# Substitutions in a minibinder against Serratia enterobactin synthase component D

The target is enterobactin synthase component D from Serratia, possibly just one domain of it.

Target sequence: MRRGAGDPRRRRRLDVETQMPAQRAEQLWSGIVNPAEQAWLRQQPLPFSLALTLTFSAKESLFKALYPQVRRYFDFLDAHIVALDPQAQTFTLALLQDLTPQCPAGRRFNGRFTLDGDNVTTFIFF

Starting binder: MSEELREEIEIAVAIFDENFEKLKKMVENAGGEADEEELKNYIELMAIRMRSQVKDILRAIEEEEEEEEEEEEQ

The two are predicted to dock like this:
């Protein structure tokens, strides 16, 4: 039984990223999101570079959260962002691939984010 | 070091290794057919991911140290 303040699974569900400069986001987005996601993110009430950084961090949080049970590599493009609420500071990701019987394509994962200076922090719960 | 922290570090290292293998395969598969700029951008993205894994390990160590200090104060 674990004691103390932190749940190790909480650390695996969390990611911190430095906001990408706008020029970098324009060069790198296709490795993080598909074209439909890219178009959708540009319509959000956030600068694209911030929205992209948030999505990158969210997908990293998901990868880390699922890795102990999936135990194999899956990529940014194996999930997509399907909801983002800047006011509530929440997001939702959905899988695009079957990873395990418990994590089929279409399964959704909810999370929260915070902005602290140049840093974006994301956290996934499930 | 607690068993929980050791397990966290082992998982972070495993994820780091998988990211690194993906990067190596991307470079190998590029051969002479890939756009140099696209390959450069992909390598840069993978490096960012690897740095994130190192930060995860550091964060796990720092959190373990904070928990130990709190327990000693009680």

All the structures and binding outcomes here are computed predictions, not measurements.

## K22L/S52K

K22L/S52K is predicted to weaken binding relative to the starting design. In that design, K22 on the binder's first helix lies against target Y73, while S52 on the second helix hydrogen bonds to D15 and E17 on a target strand.

A lysine next to those acids looks reasonable on charge alone, but it is much longer than serine and may not fit. The variant has no reliably modelled binding mode, so neither substitution can be singled out. The starting design remains the current lead.

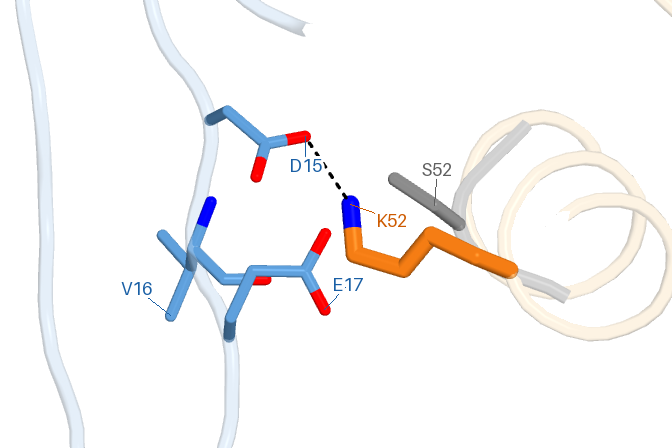
S52K beside target D15, V16 and E17, with the old side chain in gray, the new one in orange and target residues in blue. Here and below, any dashes link polar atoms that lie close in one sampled model; the description keeps to bonds found in a majority of the models.

## E71R

With E71R, predicted binding is essentially unchanged. This position is near the end of the second helix, where the glutamate only grazes target G4 and the arginine finds no lasting partner. Reversing a charge so far out on the edge apparently matters little, and E71 stays.

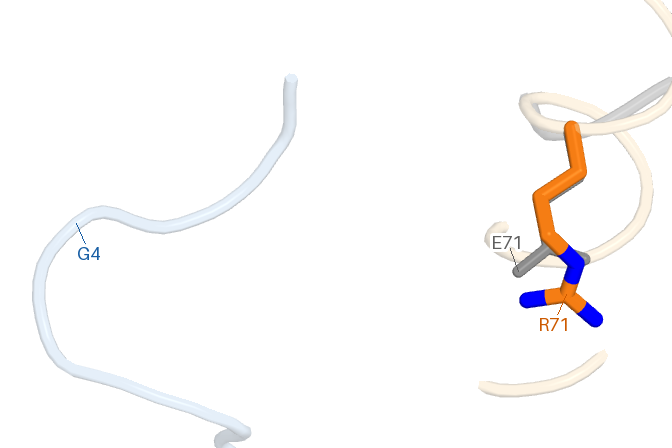
E71R near target G4.

## R49V/E67R

The pair R49V/E67R is computed to be roughly neutral. Binder R49, on the second helix, rests against target E60 and F76, forms salt bridges with E60 and D75, and hydrogen bonds to Y73. Valine gives up the polar contacts and nestles against target F56 and F76. Farther along, E67 hydrogen bonds to the backbone of target G6, which R67 only brushes.

The binder also shifts. Its E7 and K22 gain salt bridges to target R12 and D75, respectively, while some first-helix contacts with target Y67 and P68 disappear. The gains may offset the losses, and neither substitution is kept.

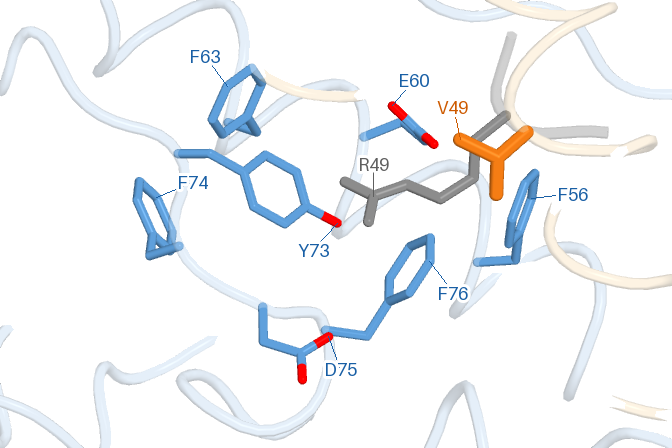
R49V among target F56, E60, Y73, D75 and F76.

## L5F/E8Y

L5F/E8Y is predicted to strengthen binding. Both positions are early in the first helix. Residue 5 has no persistent target contact as either leucine or phenylalanine. E8 lies against target R12 and forms a salt bridge with it, whereas Y8 has no stable partner in this model.

The local contacts therefore don't explain the gain, but a shift in the binder's position might. Binder E10 now pairs with target R71, and I11 settles against target F63 and K64, although I15 and E18 lose their contacts with target Y67. Both substitutions go forward, and this variant becomes the current lead.

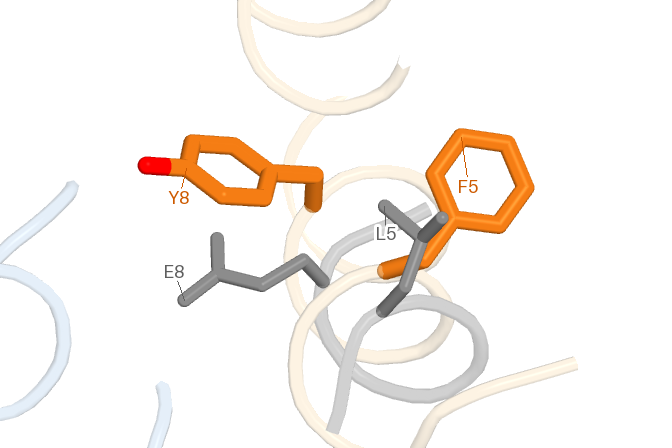
E8Y and L5F, with the old binder overlaid on the new pose and no target residue near enough to draw.

## N19W

N19W is computed to be unfavorable. In the current lead, N19 on the first helix hydrogen bonds to Y73 in a target loop. Tryptophan also makes that bond and adds packing against target F76. Elsewhere, binder E44 gains contact with target L28, and Q53 hydrogen bonds to target E60.

These contacts give no clear reason for the loss. The large indole may be awkward to accommodate, but that is a guess. N19 stays.

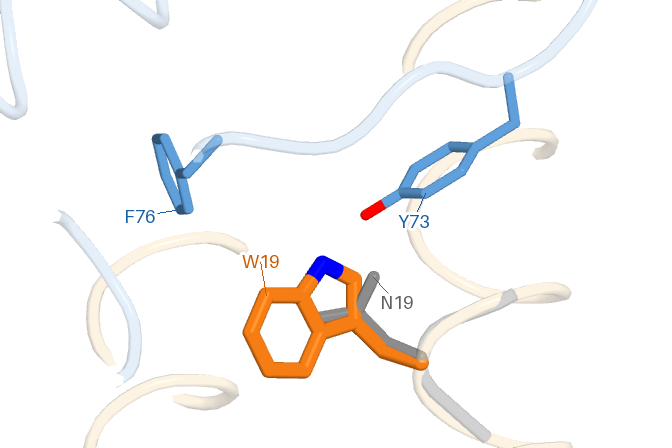
N19W next to target Y73 and F76.

## E44M/S52Y

Combining E44M with S52Y is predicted to destabilize the complex substantially. Binder E44, on the second helix, is only in glancing contact with target R24, Q27 and L28, and methionine packs more fully against R24 and L28. Tyrosine at 52 trades the serine's hydrogen bonds to target D15 and E17 for packing on E17 and a bond to the backbone of T18.

Forcing a ring into a small polar site seems the likelier problem, though the pair doesn't isolate it. Both substitutions are dropped.

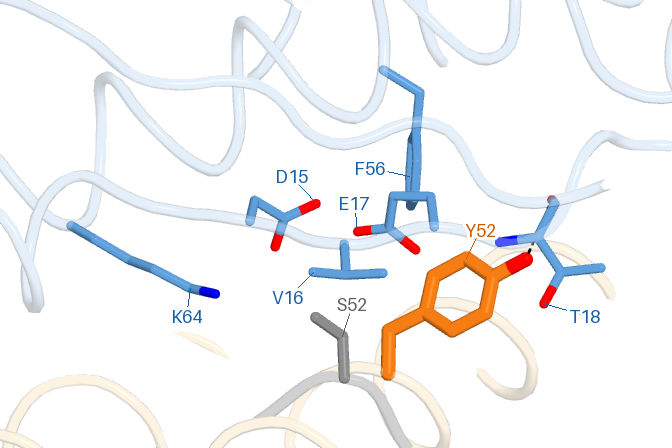
S52Y beside target D15, E17 and T18.

## N41D/E67V

Binding is predicted to weaken with N41D/E67V. Binder N41, on the second helix, lies against target Q27 and L28 and hydrogen bonds to the Q27 backbone. Aspartate still touches L28 and bonds to Q27, but the backbone bond and the packing on Q27 are gone. That makes chemical sense, since an amide can donate a hydrogen bond to a backbone carbonyl and a carboxylate cannot.

Neither E67 nor V67 holds on to the target, though valine is a poorer helix former and could contribute to the loss. Binder R49 regains a salt bridge to target D75, but the variant is set aside.

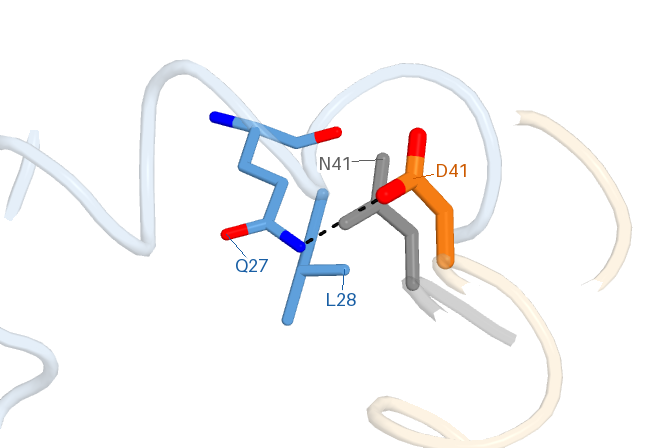
N41D against target Q27 and L28.

## D56Y/E67W

D56Y/E67W is computed to be strongly unfavorable. Binder D56, on the second helix, sits close to the like-charged target D15 but forms a salt bridge with target K64. Tyrosine removes both the repulsion and the bridge, packing against target R12 and K64 instead. W67 only skims target R11, where E67 had no steady partner, and binder R49 picks up contact with target F56.

A plausible reading is that pairing with K64 is worth more than the extra packing, although W67 may share the responsibility. The current lead is unchanged.

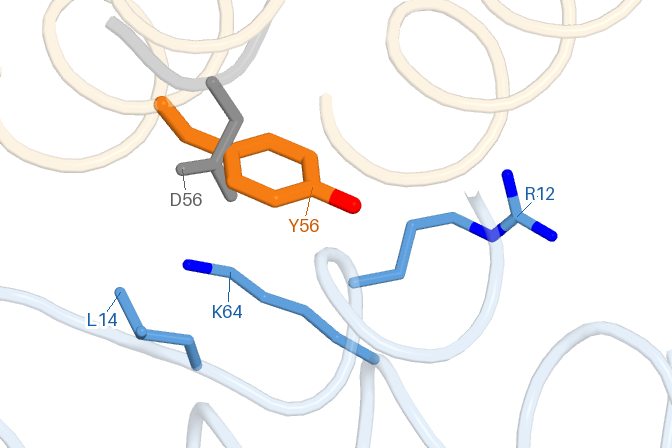
D56Y near target R12, L14 and K64.

## R49H/S52D

R49H/S52D is predicted to weaken binding sharply. In the current lead, R49 contacts target E60, Y73 and F76, and S52 bonds to target D15 and E17. The variant cannot be placed on the target with confidence, so there are no new contacts to compare.

Histidine is shorter than arginine and mostly uncharged, and aspartate at 52 would face two other carboxylates. Either could hurt, and neither is carried forward.

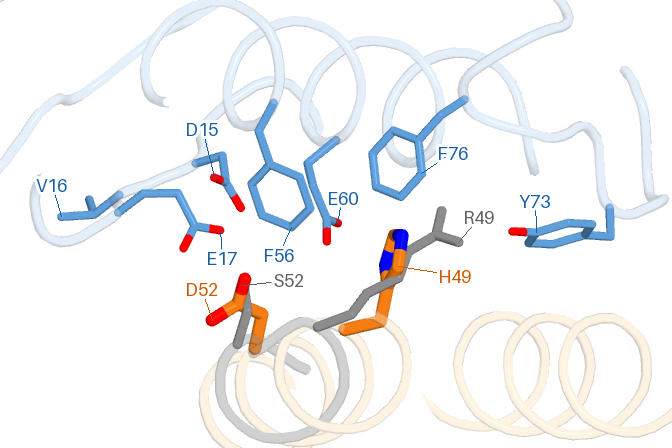
R49H and S52D with target D15, E17, F56, E60, Y73 and F76.

## E7Y/R49F

For E7Y/R49F, the prediction is a large destabilization of the complex. Binder E7, on the first helix, touches target P68. Tyrosine keeps that contact, adds target R12 and hydrogen bonds to the backbone of target K64. F49 packs against target E60, Y73 and F76, but cannot reproduce the arginine's salt bridge to E60 or its hydrogen bond to Y73.

Binder Q53 gains a bond to E60, while I11 loses contact with K64. Covering an acid with a nonpolar ring may be costly, and Y7 may also crowd I11. Both substitutions are left behind.

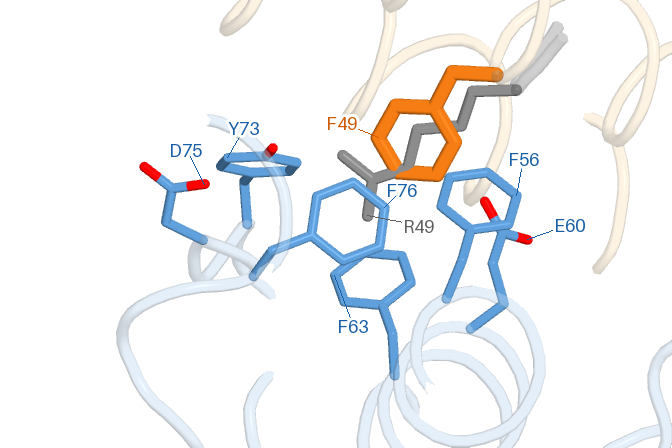
R49F among target F56, E60, Y73 and F76.

## E7L

E7L on its own is predicted to stabilize the complex. The glutamate touches only target P68, whereas leucine packs against both P68 and R12. Binder E10 also gains packing on target Y67.

A proline ring and the aliphatic stem of an arginine offer nonpolar surface, which probably suits a medium-sized hydrophobe better than a carboxylate. L7 joins F5 and Y8 in the current lead.

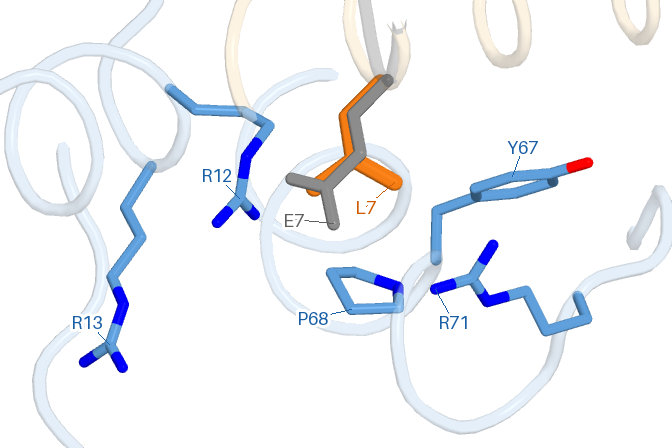
E7L near target R12, Y67 and P68.

## I15Y

The single substitution I15Y is predicted to weaken binding. Binder I15, on the first helix, rests on target F63. Tyrosine loses that contact and leans on target Y73 instead. The compact aliphatic side chain apparently fits against F63 in a way the longer ring cannot, so I15 is retained.

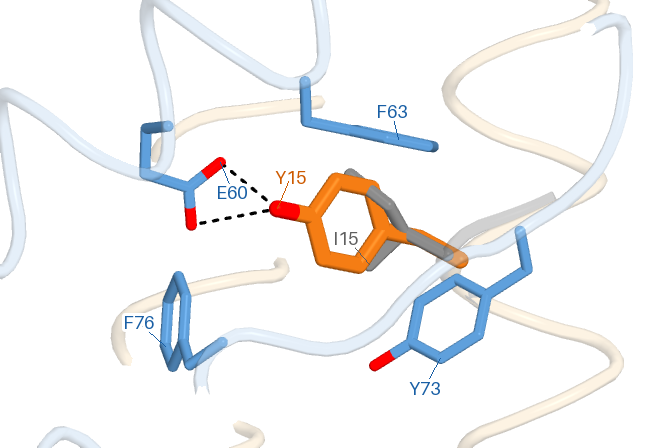
I15Y with target E60, F63, Y73 and F76.

## A14V/E44I

Together, A14V/E44I is computed to be favorable. On the first helix, A14 touches target Y67, and valine reaches both Y67 and Y73. On the second, I44 replaces the glutamate's marginal contacts with packing against target R24 and L28. Binder E10 also gains a hydrogen bond to target Y67.

Each substitution adds a modest amount of nonpolar surface, and either or both could account for the gain. Methionine made similar contacts at 44, which fits the suspicion that S52Y was the trouble in that earlier pair. V14 and I44 both enter the current lead.

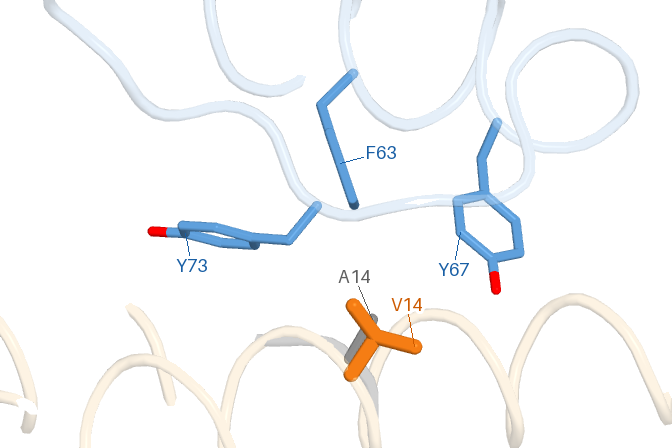
A14V beside target F63, Y67 and Y73.

## Y8E

Y8E, which restores the original glutamate, is predicted to destabilize the complex. In the current lead, Y8 now lies along target R12 and hydrogen bonds to its backbone. Glutamate still touches R12 and forms a salt bridge with target R11, but lacks the backbone bond.

Farther away, binder I44 loses target R24 and S52 loses its bond to target D15, while L45 gains contact with target L28. Tyrosine may help seat the whole binder. This variant isolates its predicted benefit in the present background, and Y8 stays.

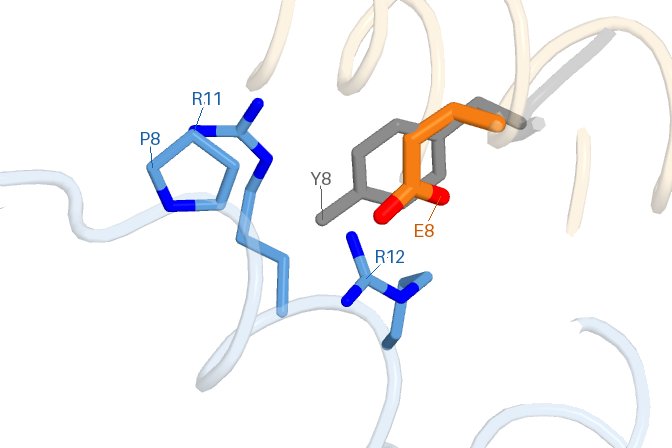
Y8E near target P8, R11 and R12.

## E4I/N41F

E4I/N41F is computed to be highly unfavorable. Binder E4, at the start of the first helix, packs on target P8 and R9 and forms a salt bridge with R12. N41 supplies the hydrogen bond to the target Q27 backbone.

Neither new side chain can make those polar interactions, and no dependable bound structure emerges. Losing polar anchors on both helices could explain this, but their shares are unknown. The variant is discarded.

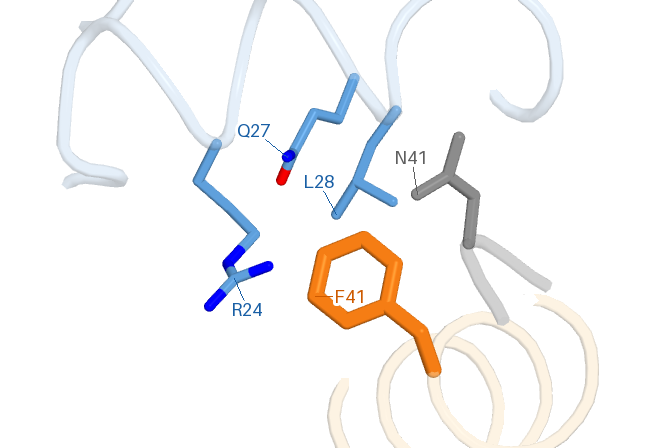
N41F by target R24, Q27 and L28, with the variant overlaid on the earlier design's pose.

## R49Y/Q53M

R49Y/Q53M is predicted to weaken binding. Y49 packs against target F56, E60 and F76 but gives up the E60 salt bridge and the Y73 hydrogen bond. One helical turn along, M53 packs against target E60 and K64, which Q53 hardly reaches.

Binder L45 gains contact with target L28, and S52 bonds to E60, but binder D56 ends up close to that same acid. Without the arginine, the clustered negative charge may be poorly balanced. Neither substitution is kept.

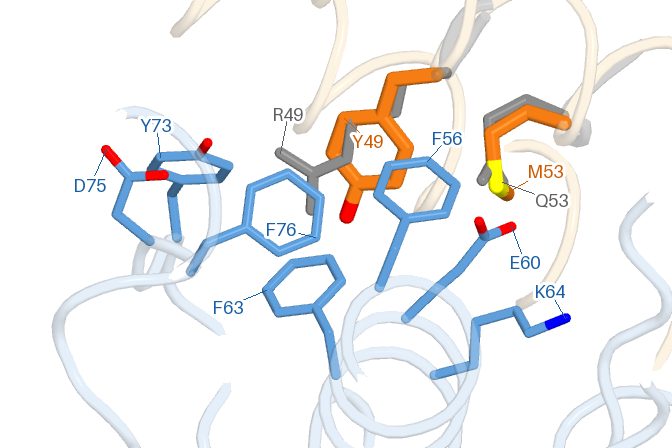
R49Y and Q53M with target F56, E60, K64, Y73 and F76.

## The final design

The best design overall carries L5F/E7L/E8Y/A14V/E44I. It is predicted to bind far more strongly than the starting design, and its interface is modelled with confidence.

Final binder: MSEEFRLYIEIAVVIFDENFEKLKKMVENAGGEADEEELKNYIILMAIRMRSQVKDILRAIEEEEEEEEEEEEQ

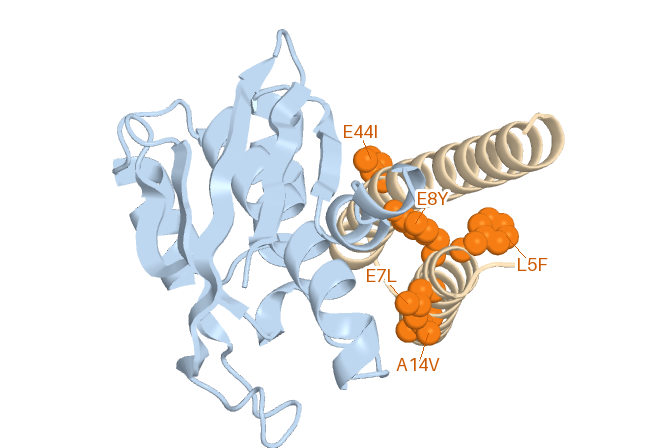
The whole final complex, with the target in pale blue, the binder in pale orange and side chains that differ from the start as orange spheres.

## What this target wants from a binder

On the binder's first helix, the predictions favor aliphatic side chains of moderate size: L7 against target R12 and P68, I11 against R12, F63, K64 and Y67, V14 against Y67 and Y73, and I15 against F63. Tyrosine is preferred to glutamate at binder position 8, alongside target R12. Binder E4 and E10 flank this patch, pairing with target R12 and R71.

On the second helix, binder I44, L45 and I48 cover the surface formed by target R24, L28, G31, I32 and F56. The favored designs surround them with specific polar residues: a neutral amide at 41 for the target Q27 backbone, arginine at 49 for target E60 and Y73, a small hydroxyl at 52 for target D15 and E17, and acids at 56 and 63 for target K64 and R11. Evidence for these comes from paired substitutions or modelled contacts alone, and valine at 49 was tolerated in one early variant with a shifted pose.

The predictions argue against large aromatics at binder positions 15 and 19 and, less directly, against rings at 41, 49, 52 and 56 or a charge at 52. Positions 67 and 71 appear to offer little. Overall, they favor modest additions of nonpolar packing that leave the polar anchors in place.